A lone tryptophan, set among acidic side chains, marked this largely helical site on the LysM peptidoglycan-binding domain-containing protein of Mordavella massiliensis. The binder was an antibody Fv. All structures and outcomes described here were predicted by computation, and none was tested in the laboratory.

Target sequence: MIESSQSVQAQDPDTAAGTQKFYKSIEIGSGDTLWDLAESYTEGTDISIQEYVCDLMDINQLENDLIHEGQYLTVVYYR

Starting Fv: VH: EVQLVESGGGLMRPGGSLKLSCAASGFDFSKFSMSWVRQTPEKRLEWVAYISYRGKLIYYADTEKGRFTISRDNAKNTLYLQLSSLKIEDTAMYYCVRLRHGSTSGPYWGQGTSVTVSS VL: DIKMTQSPSSMYASLGERVTFTCKASQDIGNEVSWFQQRPGKSPKTLIYRGSNLADGVPSRFSGSGSGQDYSLTISSLEYEDMGVYFCLQDRSYTMTFGGGTKLELK

In silico complex, binder last:
């Protein structure tokens, strides 16, 4: 379950014009996939789902797109 | 100027193998995920394979699973497609495609390389 | 898989006419549609990406619109050089799926 209780990570705003990048830690629930997360976090942005998946893998040092229940994952979101 | 130049196509018999290459220039190849797409003689377009910009994610169309291998060499700005166990239905023009990157780039198509499989 | 449906398979238009191509996705694709043109014997050329963004070097007479499952490409005033086949595609995820194309012919 993507929305399990978690701590919000410190913000790390990107100084790029008009867009700020934020980070938070979430706990992975049963049945969650990296692709489902990407669909959720890219909604309303100009970032593609496949690009976001690859970026999350870089941030979390993942070797593939598999994630597991109970795992903590750093995600990025934009304002 | 962005360029994608495919090579390595040719005429093959069923069961043969070919390795296609796609040379990229004019952009930072290492920041773009890539796909191979083919166009059949009937002009139908079919996605073949995907590889992420770091090469960690690789996906194939169901019809090609197990016969084709996509790879990339970011140091050489080159994308590859190894075709094995070729069938007559693999006859097509093969394009490498640089995938969309944010709002600043749309999909970009290469020049294509022709693969013909006939007995 | 997300299916993309284009209809009709061909259409006829006169120079100077407004021409509209349509494409329907089997599910909501979040505006992740691109349109490309293919002239006979040539490689595809992207015209529009992410719904309405004009690709570099493409004349402003081309525009894209739509949302959800229904998308359109419009040529505001047809020119002779616009003859060819027009395809839509979705690239929402790691796959790409394509419409069957619409051939544009001079009336």

Binder residues are labelled HC (heavy chain) or LC (light chain) and numbered sequentially along each chain, not by an antibody scheme. Unlabelled residues, such as that tryptophan, W35, belong to the target. Each mutant was made from and compared with the reference, the best design up to that point.

## Mutant 1: HC Y50D and HC L57Y

In CDR-H2, HC Y50 lay against Q50 and hydrogen-bonded to it, while HC L57 rested on M57, N64 and D65. The double mutant was expected to be a far weaker binder. It could not be docked reliably. A carboxylate near an acidic surface or a bulky ring in place of leucine could each have been responsible.

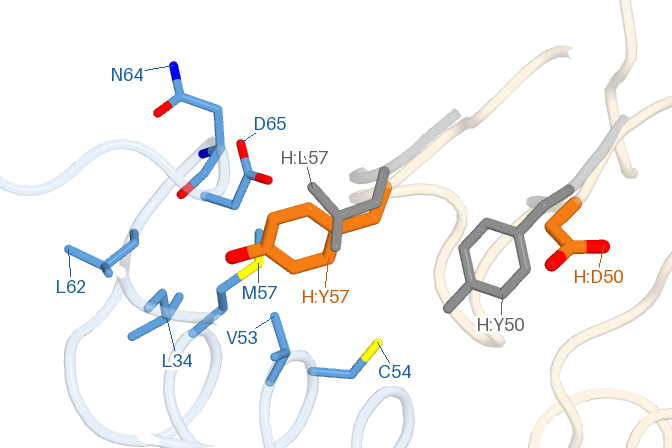
HC Y50D and HC L57Y, overlaid on the earlier pose near target V53, C54, M57 and D65, with old side chains gray, new ones orange and target residues blue. Only one of the repeated predictions is pictured each time, with dashes for its possible hydrogen bonds; the discussion ignores those that don't recur across predictions.

## Mutant 2: HC S52I and LC S93V

HC S52 grazed C54, and LC S93, in CDR-L3, brushed W35 and Q50. The calculation strongly disfavored replacing them, and no dependable pose emerged. Branched, nonpolar side chains may have fitted poorly at one or both positions.

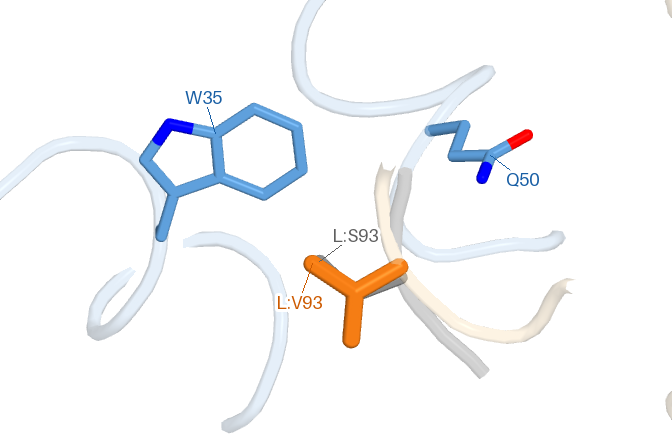
LC S93V beside target W35 and Q50.

## Mutant 3: HC Y50S and LC R92F

These mutations replaced the tyrosine bonded to Q50 and an arginine that leaned on I49. By the model, the mutant was much less likely to bind, and its placement was uncertain. Serine was probably too short to reach Q50 as tyrosine had, although the lost LC charge could also have mattered.

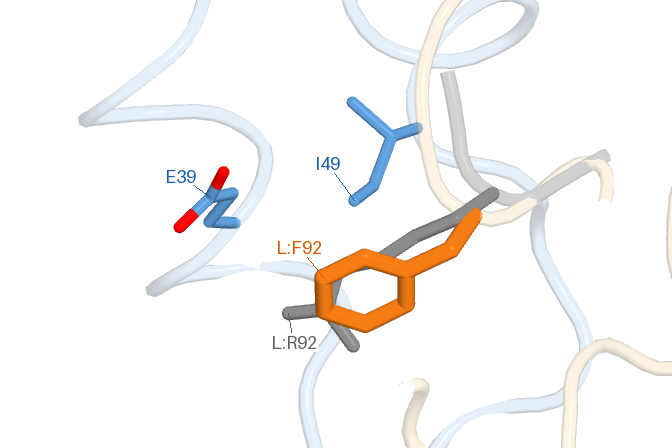
LC R92F, overlaid on the earlier pose near target E39 and I49.

## Mutant 4: HC Y59G and LC R92K

HC Y59 packed against W35 and hydrogen-bonded to D65, and LC R92 touched I49. A far weaker binder was predicted, with no trustworthy pose. Lysine preserved the charge whereas glycine removed a whole side chain, making HC Y59G the likelier, though unproven, cause.

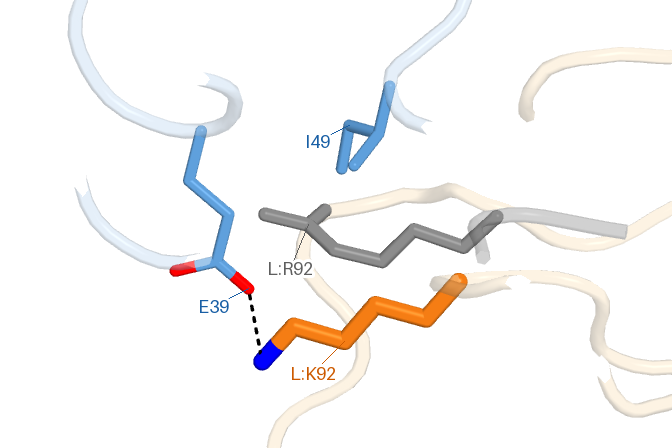
LC R92K near target E39 and I49.

## Mutant 5: HC S52M and HC R54H

HC S52 had only a glancing contact with C54, whereas HC R54 formed a salt bridge with D58. The calculation disfavored the pair. Methionine settled against V53, C54 and M57, and histidine against M57, but the salt bridge vanished. So did the hydrogen bond from HC Y53 to D55 and the packing of HC S103 on D46. The added packing apparently did not repay these losses.

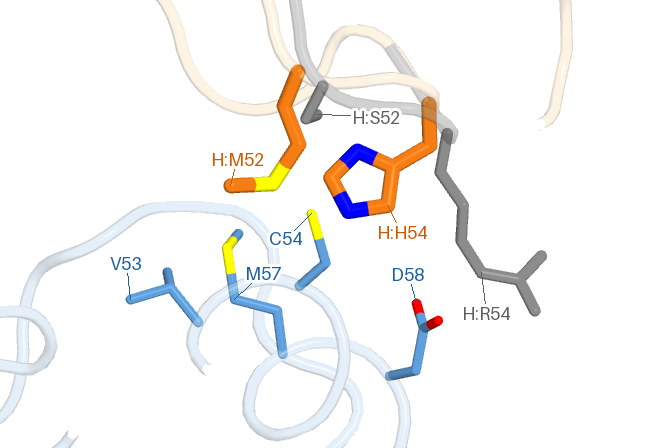
HC S52M and HC R54H with target V53, C54, M57 and D58.

## Mutant 6: HC H101W

HC H101, in CDR-H3, scarcely reached E51. With tryptophan there, the Fv was expected to be a weaker binder. The indole did pack against E51, so the contacts offered no clear explanation, though a large neutral ring may be a poor partner for a carboxylate.

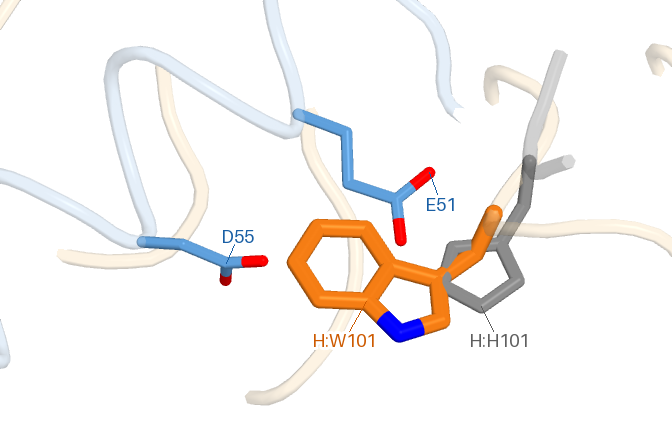
HC H101W near target E51 and D55.

## Mutant 7: HC R54Y

This mutation altered only the arginine paired with D58. The mutant was less likely to bind, by the model. Tyrosine hardly touched D58, HC Y53 lost its hydrogen bond to that residue, and HC S103 no longer packed on D46, although LC R92 gained contact with E39. Leaving D58 without a polar partner was the probable cost.

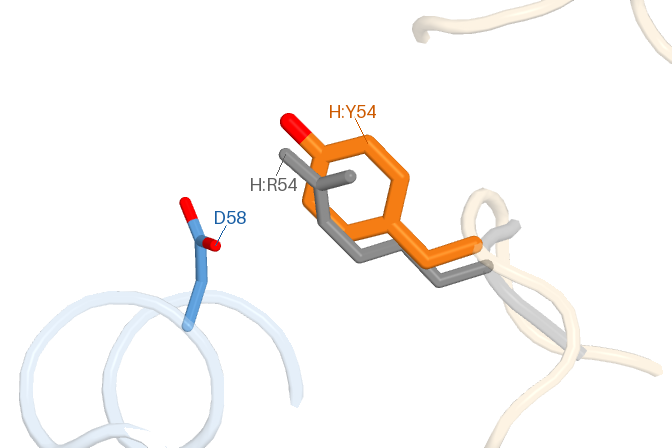
HC R54Y beside target D58.

## Mutant 8: LC Y94F

LC Y94 rested its ring on W35. Removing the hydroxyl was disfavored by the calculation. Phenylalanine still packed on W35, leaving the result unexplained by the contacts.

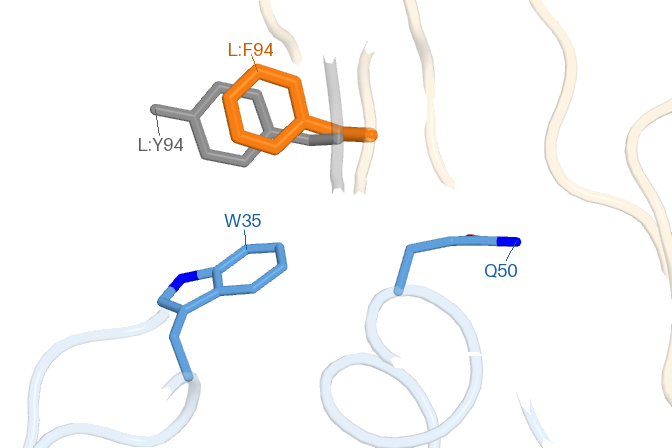
LC Y94F with target W35 and Q50.

## Mutant 9: LC R92Y

The arginine lying against I49 was exchanged for tyrosine. Predicted binding was essentially unchanged, and the reference was retained. The ring covered both I49 and E39, suggesting that packing could stand in for charge in this setting.

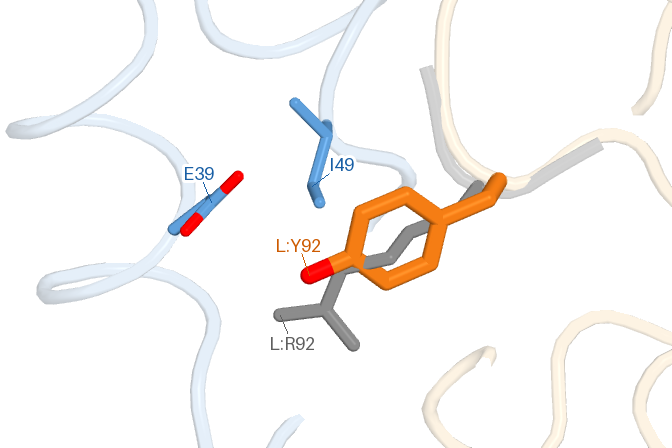
LC R92Y with target E39 and I49.

## Mutant 10: HC Y53R and HC H101R

HC Y53 packed on C54 and hydrogen-bonded to D55 and D58, while HC H101 just brushed E51. The mutant was expected to be a stronger binder and became the reference. HC R53 kept the C54 packing, added a hydrogen bond to its backbone, and formed salt bridges with both aspartates. HC R101 only grazed D14 and E51. The contacts pointed to charge pairing by HC R53, but neither mutation was tested alone.

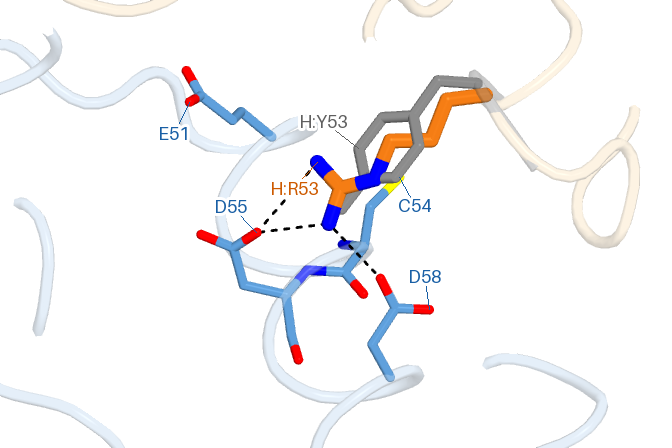
HC Y53R with target E51, C54, D55 and D58.

## Mutant 11: HC S33F and HC G102L

HC S33, in CDR-H1, hydrogen-bonded to Q50, and the backbone of HC G102 to E51. By the model, this mutant was far less likely to bind. No convincing complex was found. Either large side chain might have crowded a close approach, and phenylalanine could not replace the serine's hydrogen bond.

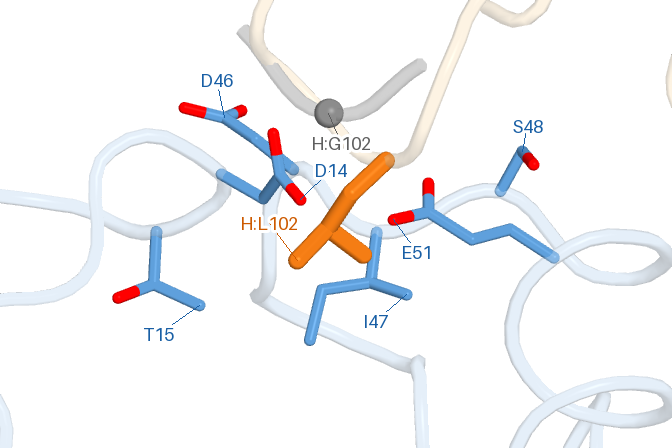
HC G102L, overlaid on the earlier pose near target D46, I47, S48 and E51.

## Mutant 12: HC L99T

HC L99 made only marginal contact with Q50. Threonine there was strongly disfavored by the calculation, and the Fv had no reliable pose. So slight a contact did not account for this; the leucine may instead have supported the shape of CDR-H3.

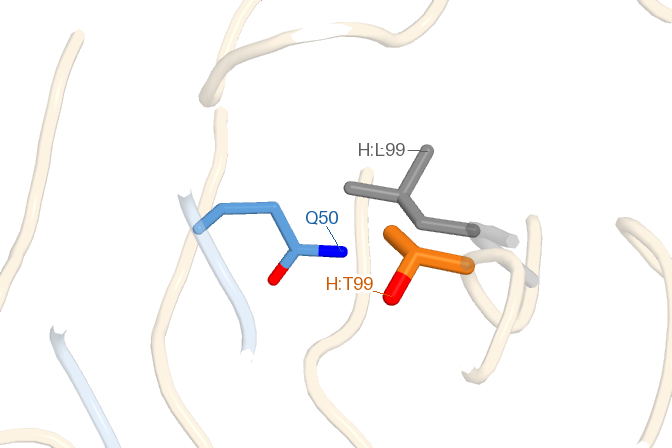
HC L99T near target Q50.

## Mutant 13: LC G30R

LC G30, in CDR-L1, had no lasting contact with the target. The arginine mutant was more likely to bind, by the model, and was carried forward. Its side chain hydrogen-bonded to T42 and the backbone of E39, while HC R100 lost its packing on S48. The gain probably came from a long hydrogen-bond donor reaching an unused edge of the site.

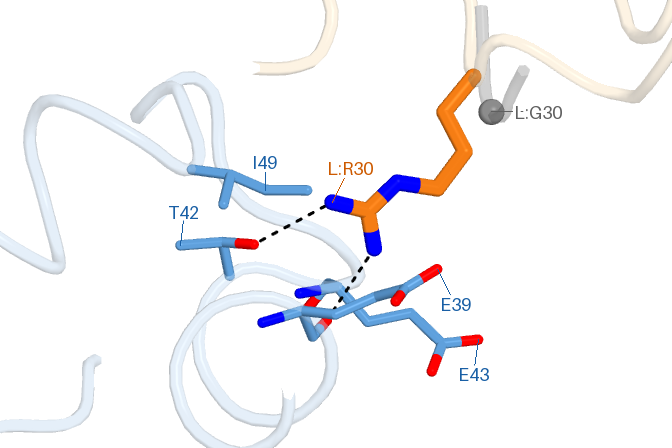
LC G30R with target E39, T42, E43 and I49.

## Mutant 14: HC R54N and LC S93R

HC R54 was paired with D58, and LC S93 lightly touched W35, I49 and Q50. The calculation favored this mutant, which became the reference. LC R93 lay against W35 and E39 and formed salt bridges with D36 and E39. HC N54 kept a hydrogen bond to D58, which histidine and tyrosine had not done. HC R100 regained S48, and LC R92 left I49. The new arginine plausibly drove the gain, although the mutations were not separated.

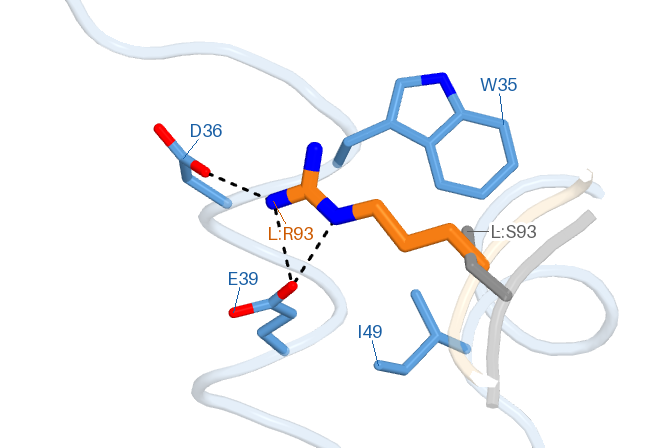
LC S93R with target W35, D36, E39 and I49.

## Mutant 15: HC S52E and LC R92Y

HC S52 still skimmed C54, but LC R92 now formed a salt bridge with E39. The mutant was expected to be a much weaker binder. Glutamate barely reached C54, while tyrosine hydrogen-bonded to E39 and packed on it and I49. The pose shifted, breaking the HC S33 hydrogen bond to Q50, the HC R53 packing on C54 and the HC K56 salt bridge with E63. Repulsion of glutamate by the acidic surface was a likely cause, but the earlier tolerance of LC R92Y may not have held once there was a salt bridge to lose.

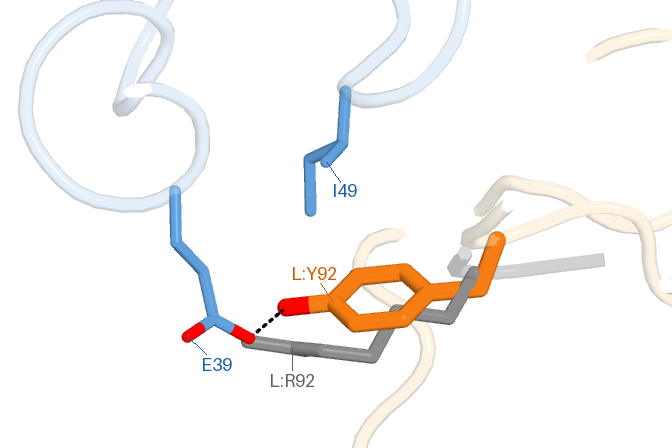
LC R92Y beside target E39 and I49.

## Mutant 16: HC R53Y and LC R93S

These mutations restored the starting residues in place of HC R53, paired with D55 and D58, and LC R93, paired with D36 and E39. The calculation strongly disfavored the reversion. Tyrosine hydrogen-bonded to its aspartates, but serine only brushed W35, I49 and Q50. Hydrogen bonds from HC Y59 to W35 and LC R30 to T42 also disappeared, while HC K56, HC L57 and LC R92 gained contacts. The result supported the joint value of the arginines without ranking them.

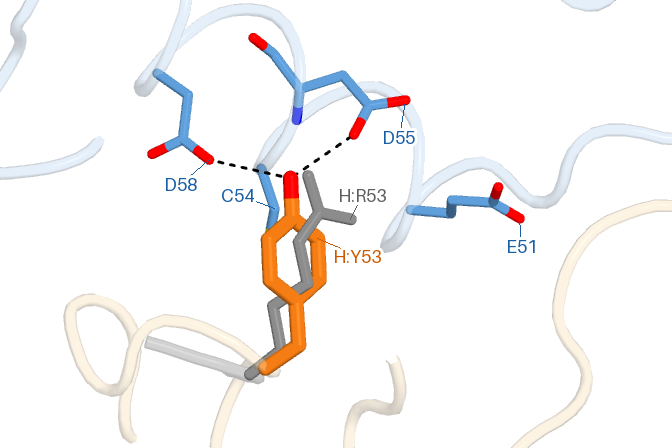
HC R53Y with target E51, C54, D55 and D58.

## Mutant 17: LC R30K and LC R93N

LC R30 hydrogen-bonded to T42 and the E39 backbone and packed on I49, while LC R93 engaged W35, D36 and E39. The mutant was less likely to bind, by the model. Lysine turned to a salt bridge with E43, asparagine kept only the W35 packing, and LC R92 returned to I49. The new ion pair apparently could not replace the arginines' broader network.

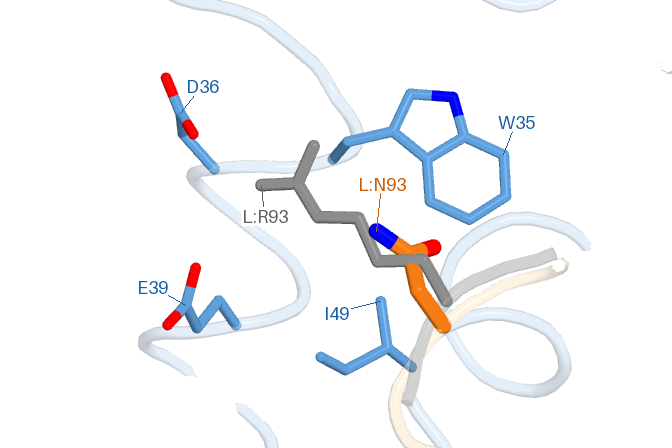
LC R93N with target W35, D36, E39 and I49.

## What the predictions favored

The best design was mutant 14, carrying HC Y53R, HC R54N, HC H101R, LC G30R and LC S93R. It had a confidently modelled interface and was expected to be a far stronger binder than the starting Fv.

Final Fv: VH: EVQLVESGGGLMRPGGSLKLSCAASGFDFSKFSMSWVRQTPEKRLEWVAYISRNGKLIYYADTEKGRFTISRDNAKNTLYLQLSSLKIEDTAMYYCVRLRRGSTSGPYWGQGTSVTVSS VL: DIKMTQSPSSMYASLGERVTFTCKASQDIRNEVSWFQQRPGKSPKTLIYRGSNLADGVPSRFSGSGSGQDYSLTISSLEYEDMGVYFCLQDRRYTMTFGGGTKLELK

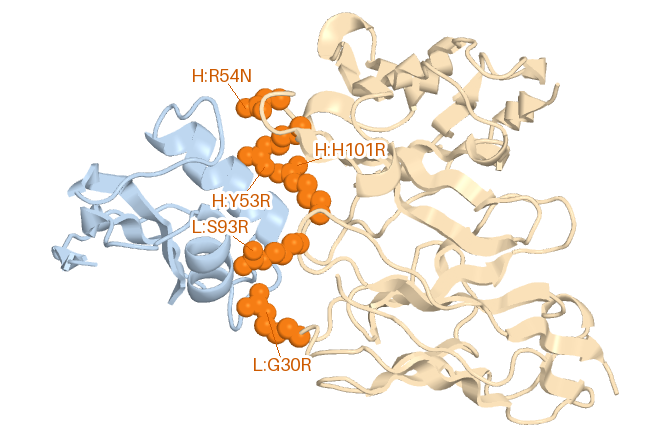
The whole final complex, with the target pale blue, the binder pale orange and side chains that differ from the start as orange spheres.

Above all, the predictions favored arginines placed within reach of acidic and polar groups: HC R53 at D55 and D58, LC R93 at D36 and E39, and LC R30 at T42 and the E39 backbone. In the final model, HC R101 also paired with D14 and E51, LC R92 with E39, and HC K56 with E63. Charge was not required everywhere, since neutral HC N54 was accepted beside D58 once HC R53 was present.

The calculation also favored keeping HC S33 and HC Y50 as hydrogen-bond partners for Q50, HC Y59 and LC Y94 against W35, HC L57 against M57, a small HC S52, and HC L99 and HC G102 in CDR-H3. Much of that evidence came from double mutants. The changes to avoid were new acidic side chains, large rings at HC 54 or HC 101, and extra packing gained at the expense of polar contacts.